The binder covered an exposed strand of a thioesterase from unclassified Acidobacteriota, along with a neighbouring helix and nearby loops. It was a 63-residue minibinder that laid one of its own strands along the target's and set a helix beside it.

Target sequence: MGEEMFNCSTRIRVRYGETDKMGVAHHGAMVTWLEVGRVEWCRAVGVPYSEVEAAGFNMAVAELTVRYMKPIFFDEKITIETVAEKFTARLARFSYRIFNSKQELAVVGSTRHLVVGKTLIRTSLSPELMTRFRRVLEQDA

Starting binder: QAFAEMTFFKGNDITLRFRGPFLPLGRNYEIFLQLLEIADKAYRGEFTEEDKKRFEELARQLQ

The predicted pose of the binder on its target:
């Protein structure tokens, strides 16, 4: 299960609120950028995360690893590349690479998620949602 | 088993690793946000012995 599933590339521009007084992006912003990548991954697969939530599910973060290697500054255009390392009805793992405006690798991250219902109890995504995800993930793999 | 770990590399290159269920607006999430603030100091090269003690104390509170 080490094969990457469906790479999604997203570009965003760094905002003032995402930086400290030195103009350098803070770690909280970088973690939020991982979420941006993950949400856009879901959209690109054809199952927007809002539809997952509307169906009564959430993917709660159980593990997060992030390595900050190069600074990212206010007003840079950055590229977030997101891939699923594993995606099942009960859990998901994502890896992320964030490139600065010079296309240098600045941030590497990974997250592990557990599927939960509205009461935050562990559950499985519905068969209908899983069919939609698999349609793309298995064709792209 | 919940934990938090910060590893230093050359320069200000650091790795943060968190484990535990991060329920929205839960205790672990609030601790996680505070650990991120300490990581910001470390990335800026401003990490002190007091910050190290603070990080360890917060990590012990993870559930």
């Amino acid at each position: 299960m080490g094969e990457e599933m469906f790479n999604c590339s997203t570009r965003i521009r760094v905002r003032y609120g995402e930086t400290d007084k030195m103009g350098v992006a803070h770690h909280g912003a970088m973690v939020t950028w991982l979420e941006v990548g993950r949400v856009e991954w879901c959209r690109a697969v054809g199952v927007p995360y809002s539809e997952v939530e509307a169906a009564g599910f959430n993917m709660a973060v159980a593990e997060l690893t992030v390595r900050y290697m190069k600074p990212i500054f206010f007003d840079e255009k950055i590229t977030i590349e997101t891939v699923a390392e594993k995606f099942t009805a009960r859990l998901a793992r994502f890896s992320y690479r964030i490139f600065n405006s010079k296309q240098e690798l600045a941030v590497v991250g990974s997250t592990r998620h557990l599927v939960v219902g509205k009461t935050l109890i562990r559950t499985s995504l519905s068969p209908e949602l899983m069919t939609r995800f698999r349609r793309v993930l298995e064709q792209d793999a | 088993q919940a934990f938090a770990e910060m590893t230093f590399f050359k320069g200000n290159d650091i790795t943060l690793r968190f484990r535990g269920p991060f329920l929205p607006l839960g205790r672990n999430y609030e601790i996680f946000l505070q650990l991120l603030e300490i990581a910001d100091k470390a990335y800026r090269g401003e990490f002190t012995e007091e910050d190290k003690k603070r990080f360890e104390e917060l990590a012990r509170q993870l559930q």

All structures, and every gain, loss or lack of change in binding, were computed rather than measured. Each variant was built from and compared with the incumbent, the best design up to that point. Substitutions were always in the binder.

## Variant 1: position 43

Glutamate was put in place of Tyr43, a helix residue that rested on target His27, Tyr68 and Pro71. The variant was predicted to bind more weakly and was dropped. It could not be placed reliably on the target, perhaps because a carboxylate was a poor substitute for a ring among other rings.

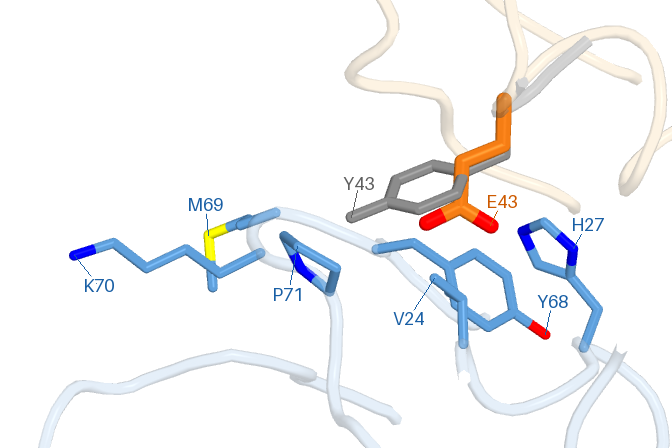
Glutamate (orange) in place of Tyr43 (gray), with target residues including His27, Tyr68 and Pro71 (blue). The close-ups each come from a single predicted structure, whose polar contacts are dashed; the text counts only contacts that most of the models share.

## Variant 2: position 9

The first strand received tyrosine in place of Phe9, which lay against target Arg67. The modelled interaction got stronger, making this the incumbent. Tyr9 kept that contact, and binder Leu36 gained one with target His27. A more polar ring may have better suited the arginine.

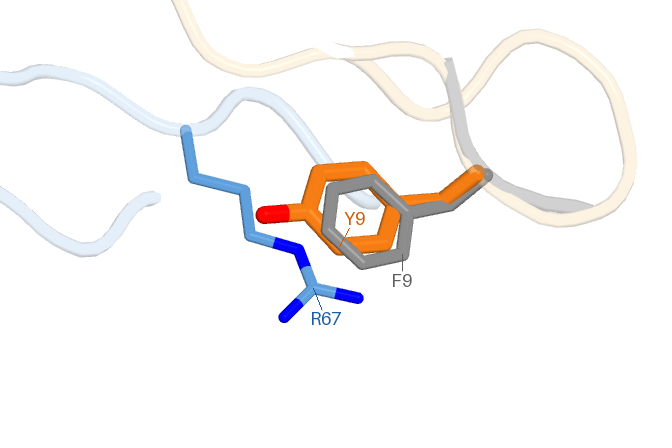
Tyrosine in place of Phe9, with target Arg67.

## Variant 3: position 13

Asp13, on the second strand, formed a salt bridge with target Arg67 and touched target Met69. Methionine in its place was predicted to weaken binding and was not kept. Met13 touched both partners but could not pair charges, the likely cost. Binder Tyr9 and Thr15 also lost contact with Arg67.

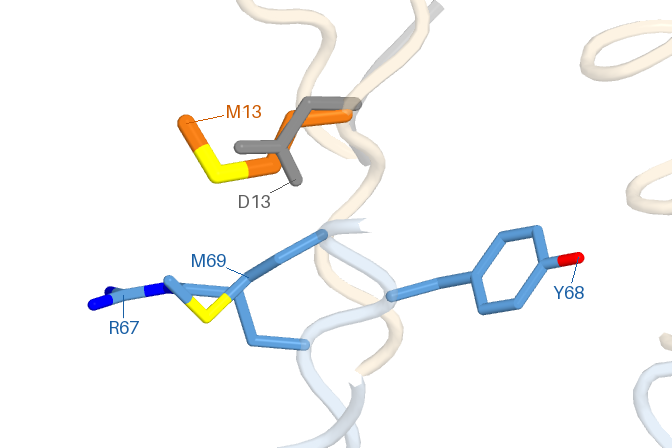
Methionine in place of Asp13, with target Arg67, Tyr68 and Met69.

## Variant 4: positions 13 and 24

This variant had glutamate in place of Asp13, the partner of target Arg67 and Met69, and arginine in place of Pro24, a loop residue without lasting target contact. It was expected to be a stronger binder, and both substitutions were carried forward. Glu13 retained the salt bridge and added packing against Arg67, while Arg24 found no consistent partner. This comparison alone could not apportion the gain.

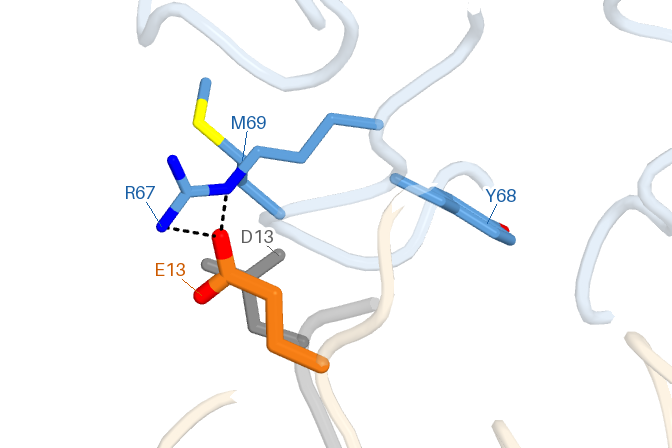
Glutamate in place of Asp13, with target Arg67, Tyr68 and Met69.

## Variant 5: position 13

Aspartate returned in place of Glu13, which had paired with target Arg67 and packed against it and Met69. Predicted binding was essentially unchanged, so the incumbent stood. Asp13 kept the salt bridge and the Met69 contact. Either acid apparently sufficed, pointing to Arg24 as the source of the previous gain, although its contacts did not show why.

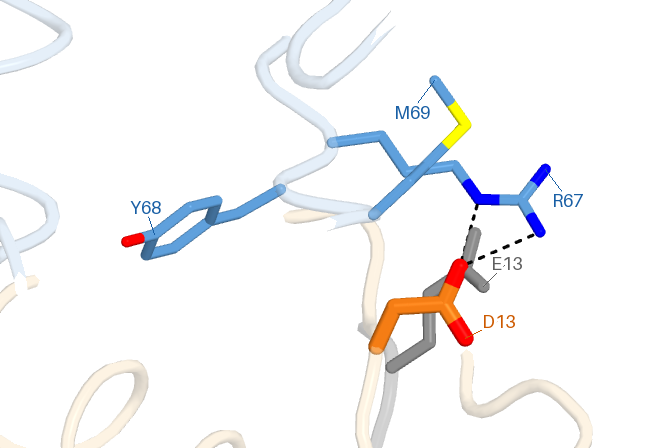
Aspartate in place of Glu13, with target Arg67, Tyr68 and Met69.

## Variant 6: position 9

Next came histidine in place of Tyr9, whose ring leaned on target Arg67. This variant was predicted to bind more tightly and became the incumbent. His9 touched the same arginine, so the contacts left the gain unexplained, though it fitted a preference for polar rings.

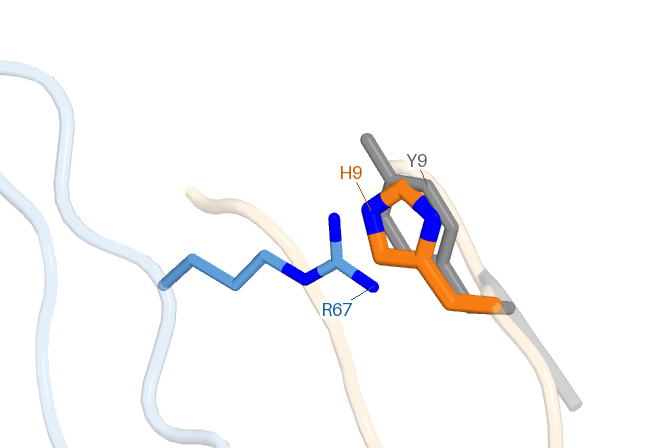
Histidine in place of Tyr9, with target Arg67.

## Variant 7: position 36

Helix residue Leu36 sat against target His27 and Val31. With phenylalanine in its place, the modelled interaction got much weaker, and leucine was retained. Phe36 reached the same residues, and the binder's strand even gained contacts. The bulkier ring may have fitted poorly, but no lost contact accounted for the drop.

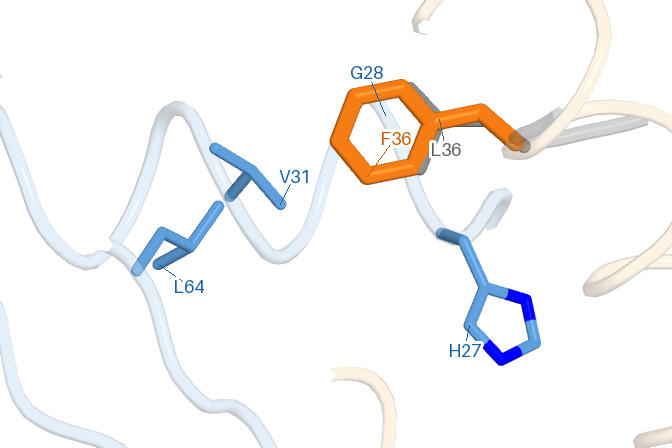
Phenylalanine in place of Leu36, with target His27, Gly28, Val31 and Leu64.

## Variant 8: positions 13 and 17

Arginine was introduced in place of Glu13, which paired with target Arg67 and touched Met69, and threonine in place of Arg17, which only grazed target Glu63, Leu64 and Thr65. The pair was predicted to weaken binding, and neither was kept. Thr17 hydrogen-bonded to Thr65, while Arg13 still touched Met69 but brought positive charge near Arg67. Repulsion was a plausible cause, though not isolated here.

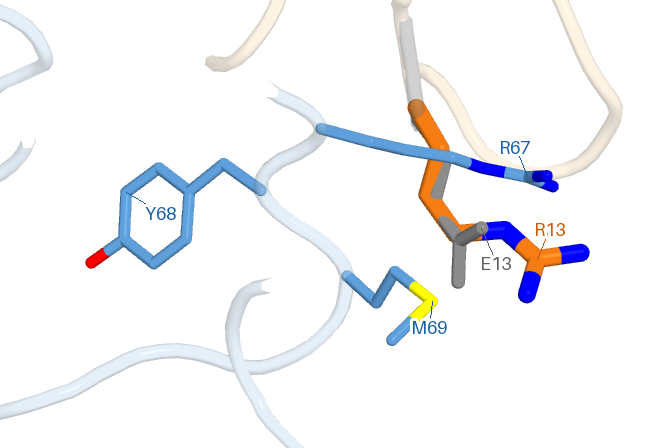
Arginine in place of Glu13, with target Arg67, Tyr68 and Met69.

## Variant 9: position 13

Arginine in place of Glu13, the salt-bridge partner of target Arg67, was then tried alone. The variant was expected to be a weaker binder and was set aside. Like charges again met, and binder Arg19 lost its salt bridge with target Glu63. Charge reversal thus appeared sufficient for a loss, leaving the effect of Thr17 unresolved.

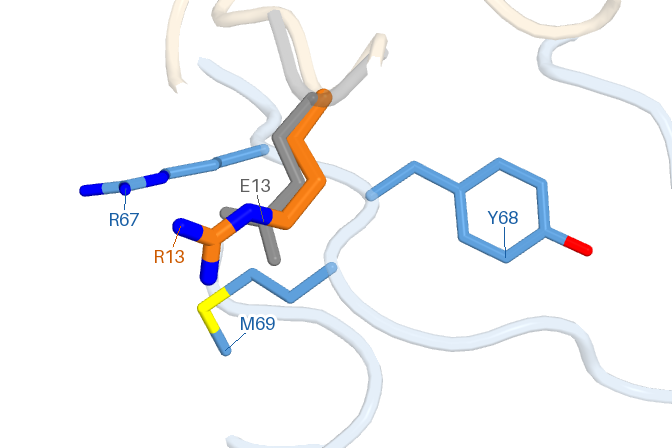
Arginine in place of Glu13 as a single substitution, with target Arg67, Tyr68 and Met69.

## Variant 10: position 32

The helix received leucine in place of Phe32, which in the incumbent touched target Val31. The substitution was predicted to strengthen binding and was adopted. Leu32 lay against target Leu64, while binder Arg17, Leu23 and Arg24 gained contacts with target Thr65, Glu63 and Val31, respectively. A smaller nonpolar side chain may have let the adjoining loop settle closer.

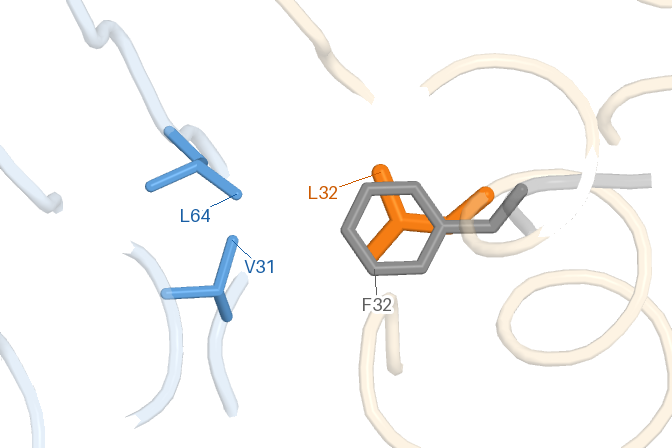
Leucine in place of Phe32, with target Val31 and Leu64.

## Variant 11: position 39

Histidine was tried in place of Ala39, a helix residue touching target His27. The variant was predicted to bind far more weakly, so alanine stayed. His39 hydrogen-bonded to His27 and met target Tyr68, but binder Leu16, Arg17 and Phe18 lost packing against target His27, Thr65 and Leu64. Despite new loop contacts, the added bulk probably unseated the strand.

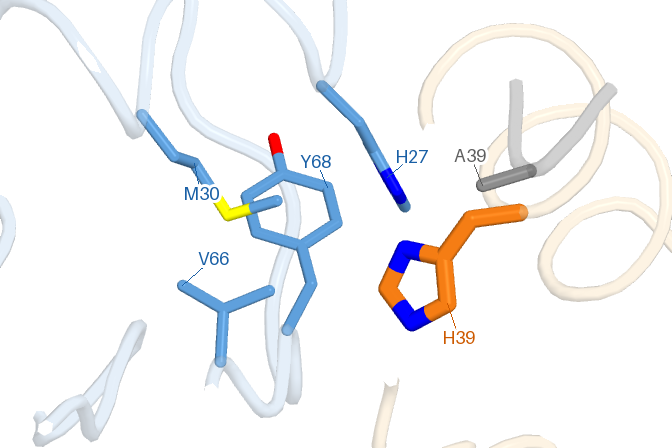
Histidine in place of Ala39, with target His27, Met30, Val66 and Tyr68.

## Variant 12: position 32

Glutamate was put in place of Leu32, the neighbour of target Leu64. The modelled interaction got weaker, and the incumbent remained. Glu32 made no lasting contact, and binder Phe22 lost its backbone hydrogen bond to target Val61 and its packing on Val116. A charge probably suited this nonpolar patch poorly, even though binder Arg17 gained a salt bridge with target Glu63.

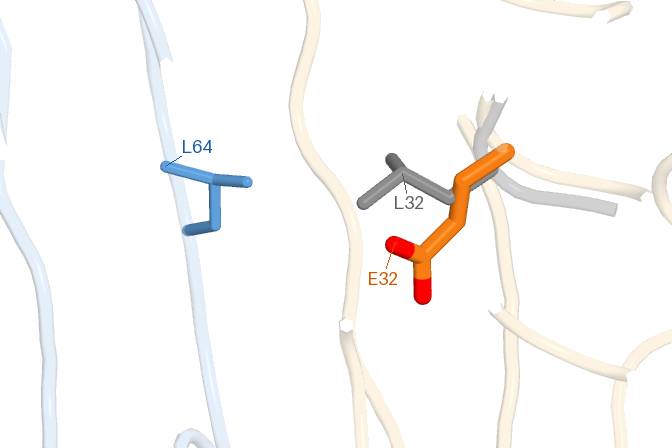
Glutamate in place of Leu32, with target Leu64.

## Variant 13: position 13

This variant carried tryptophan in place of Glu13, which engaged target Arg67 and Met69. It was expected to be a much weaker binder and was discarded. Trp13 touched only Met69, and binder His9 and Leu16 lost packing on target Arg67 and Val66. Extra bulk likely compounded the missing salt bridge.

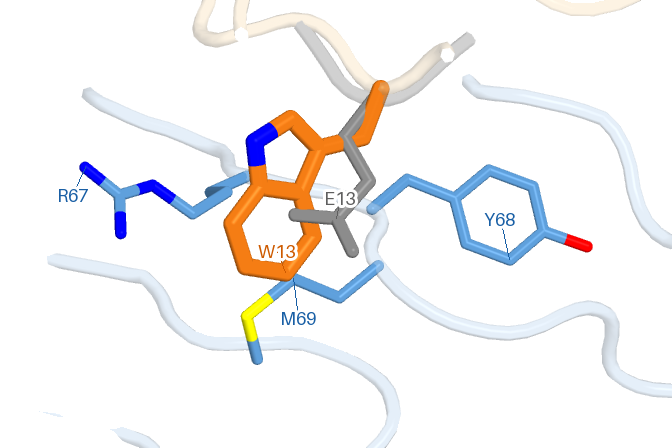
Tryptophan in place of Glu13, with target Arg67, Tyr68 and Met69.

## Variant 14: positions 13 and 36

Phenylalanine in place of Glu13, the partner of target Arg67 and Met69, was combined with asparagine in place of Leu36, which touched target His27 and Val31. Together they were predicted to weaken binding greatly, and both were dropped. No trustworthy arrangement of the complex emerged. Removing the acid, making a nonpolar contact polar, or both could have been responsible.

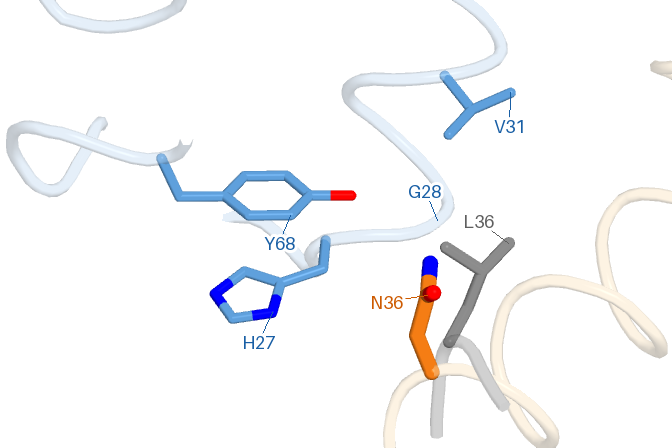
Asparagine in place of Leu36, with target His27, Gly28, Val31 and Tyr68.

## Variant 15: position 22

Loop residue Phe22 rested on target Ala60, Val116 and Leu120 and formed a backbone hydrogen bond with target Val61. With valine in its place, the variant was predicted to bind much more weakly and was not adopted. Val22 kept that bond but packed only on Val61, and binder Leu16 and Phe18 lost packing too. Valine was probably too short to span the hydrophobic patch.

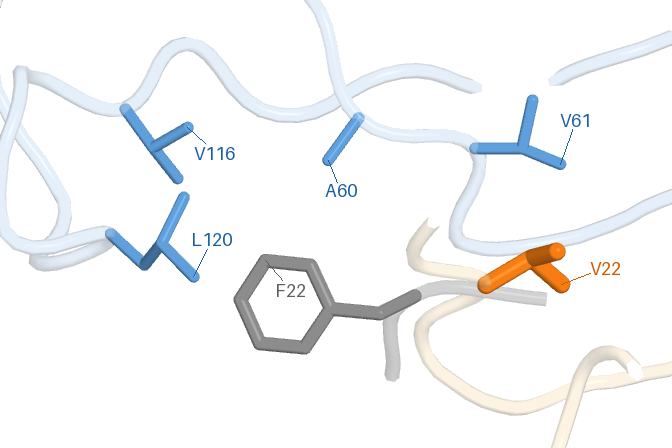
Valine in place of Phe22, with target Ala60, Val61, Val116 and Leu120.

## Variant 16: position 24

Leucine was put in place of Arg24, which by then packed against target Val31 and Val61 and formed a salt bridge with Glu35, near target Arg38. The modelled interaction became far weaker, so arginine stayed. Leu24 touched only Val61, and binder Leu16 lost packing on target His27 and Val66. Arginine's reach and charge had probably both helped, outweighing any repulsion from Arg38.

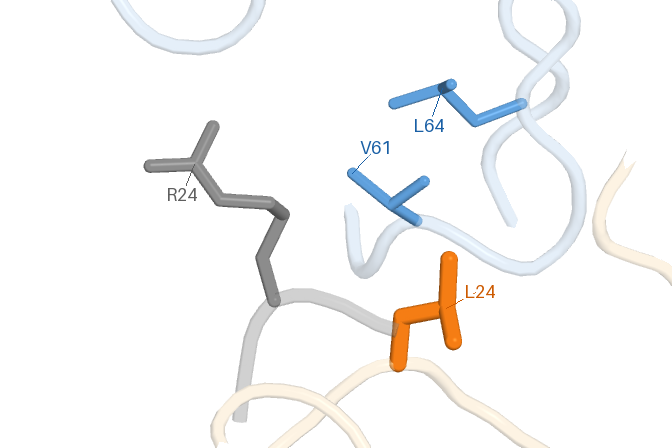
Leucine in place of Arg24, with target Val61 and Leu64 and the old binder laid onto the new pose.

## The resulting design

Variant 10 was the best overall, carrying His9, Glu13, Arg24 and Leu32. It was predicted to bind far more tightly than the starting design, with a confidently modelled interface.

Final binder: QAFAEMTFHKGNEITLRFRGPFLRLGRNYEILLQLLEIADKAYRGEFTEEDKKRFEELARQLQ

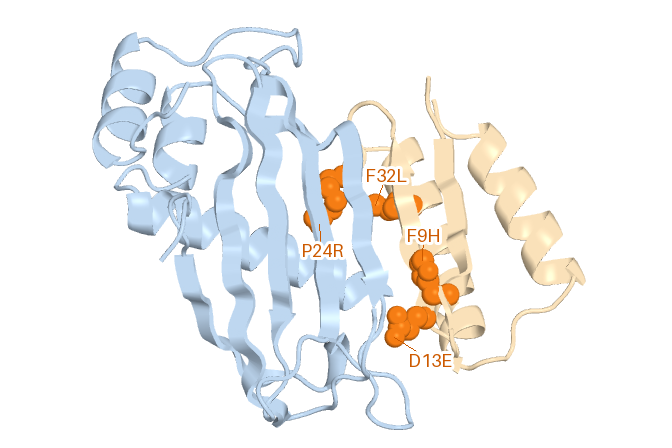
The final complex, with the target pale blue, the binder pale orange and side chains differing from the start as orange spheres.

## What the predictions favored

The interface rested on backbone hydrogen bonds from binder Leu16, Phe18, Gly20, Phe22 and Leu23 to the target strand between Val61 and Val66, supplemented by binder Arg19 pairing with target Glu63 and binder Asp40 hydrogen-bonding to target His27.

Beside target Arg67, the predictions favored either acid at binder position 13 and histidine over tyrosine or phenylalanine at 9. In the loop, they favored a large hydrophobic side chain at 22, covering target Ala60, Val116 and Leu120, and arginine at 24, reaching target Glu35. Along the binder's helix, they favored leucine at 32 and 36, facing target Leu64, Val31 and His27, a small residue at 39, and tyrosine at 43 against target His27 and Tyr68.

The changes to avoid, by these predictions, were losing the acid at 13, placing glutamate at 32 or 43, adding bulk at 36 or 39, and shortening the side chains at 22 or 24.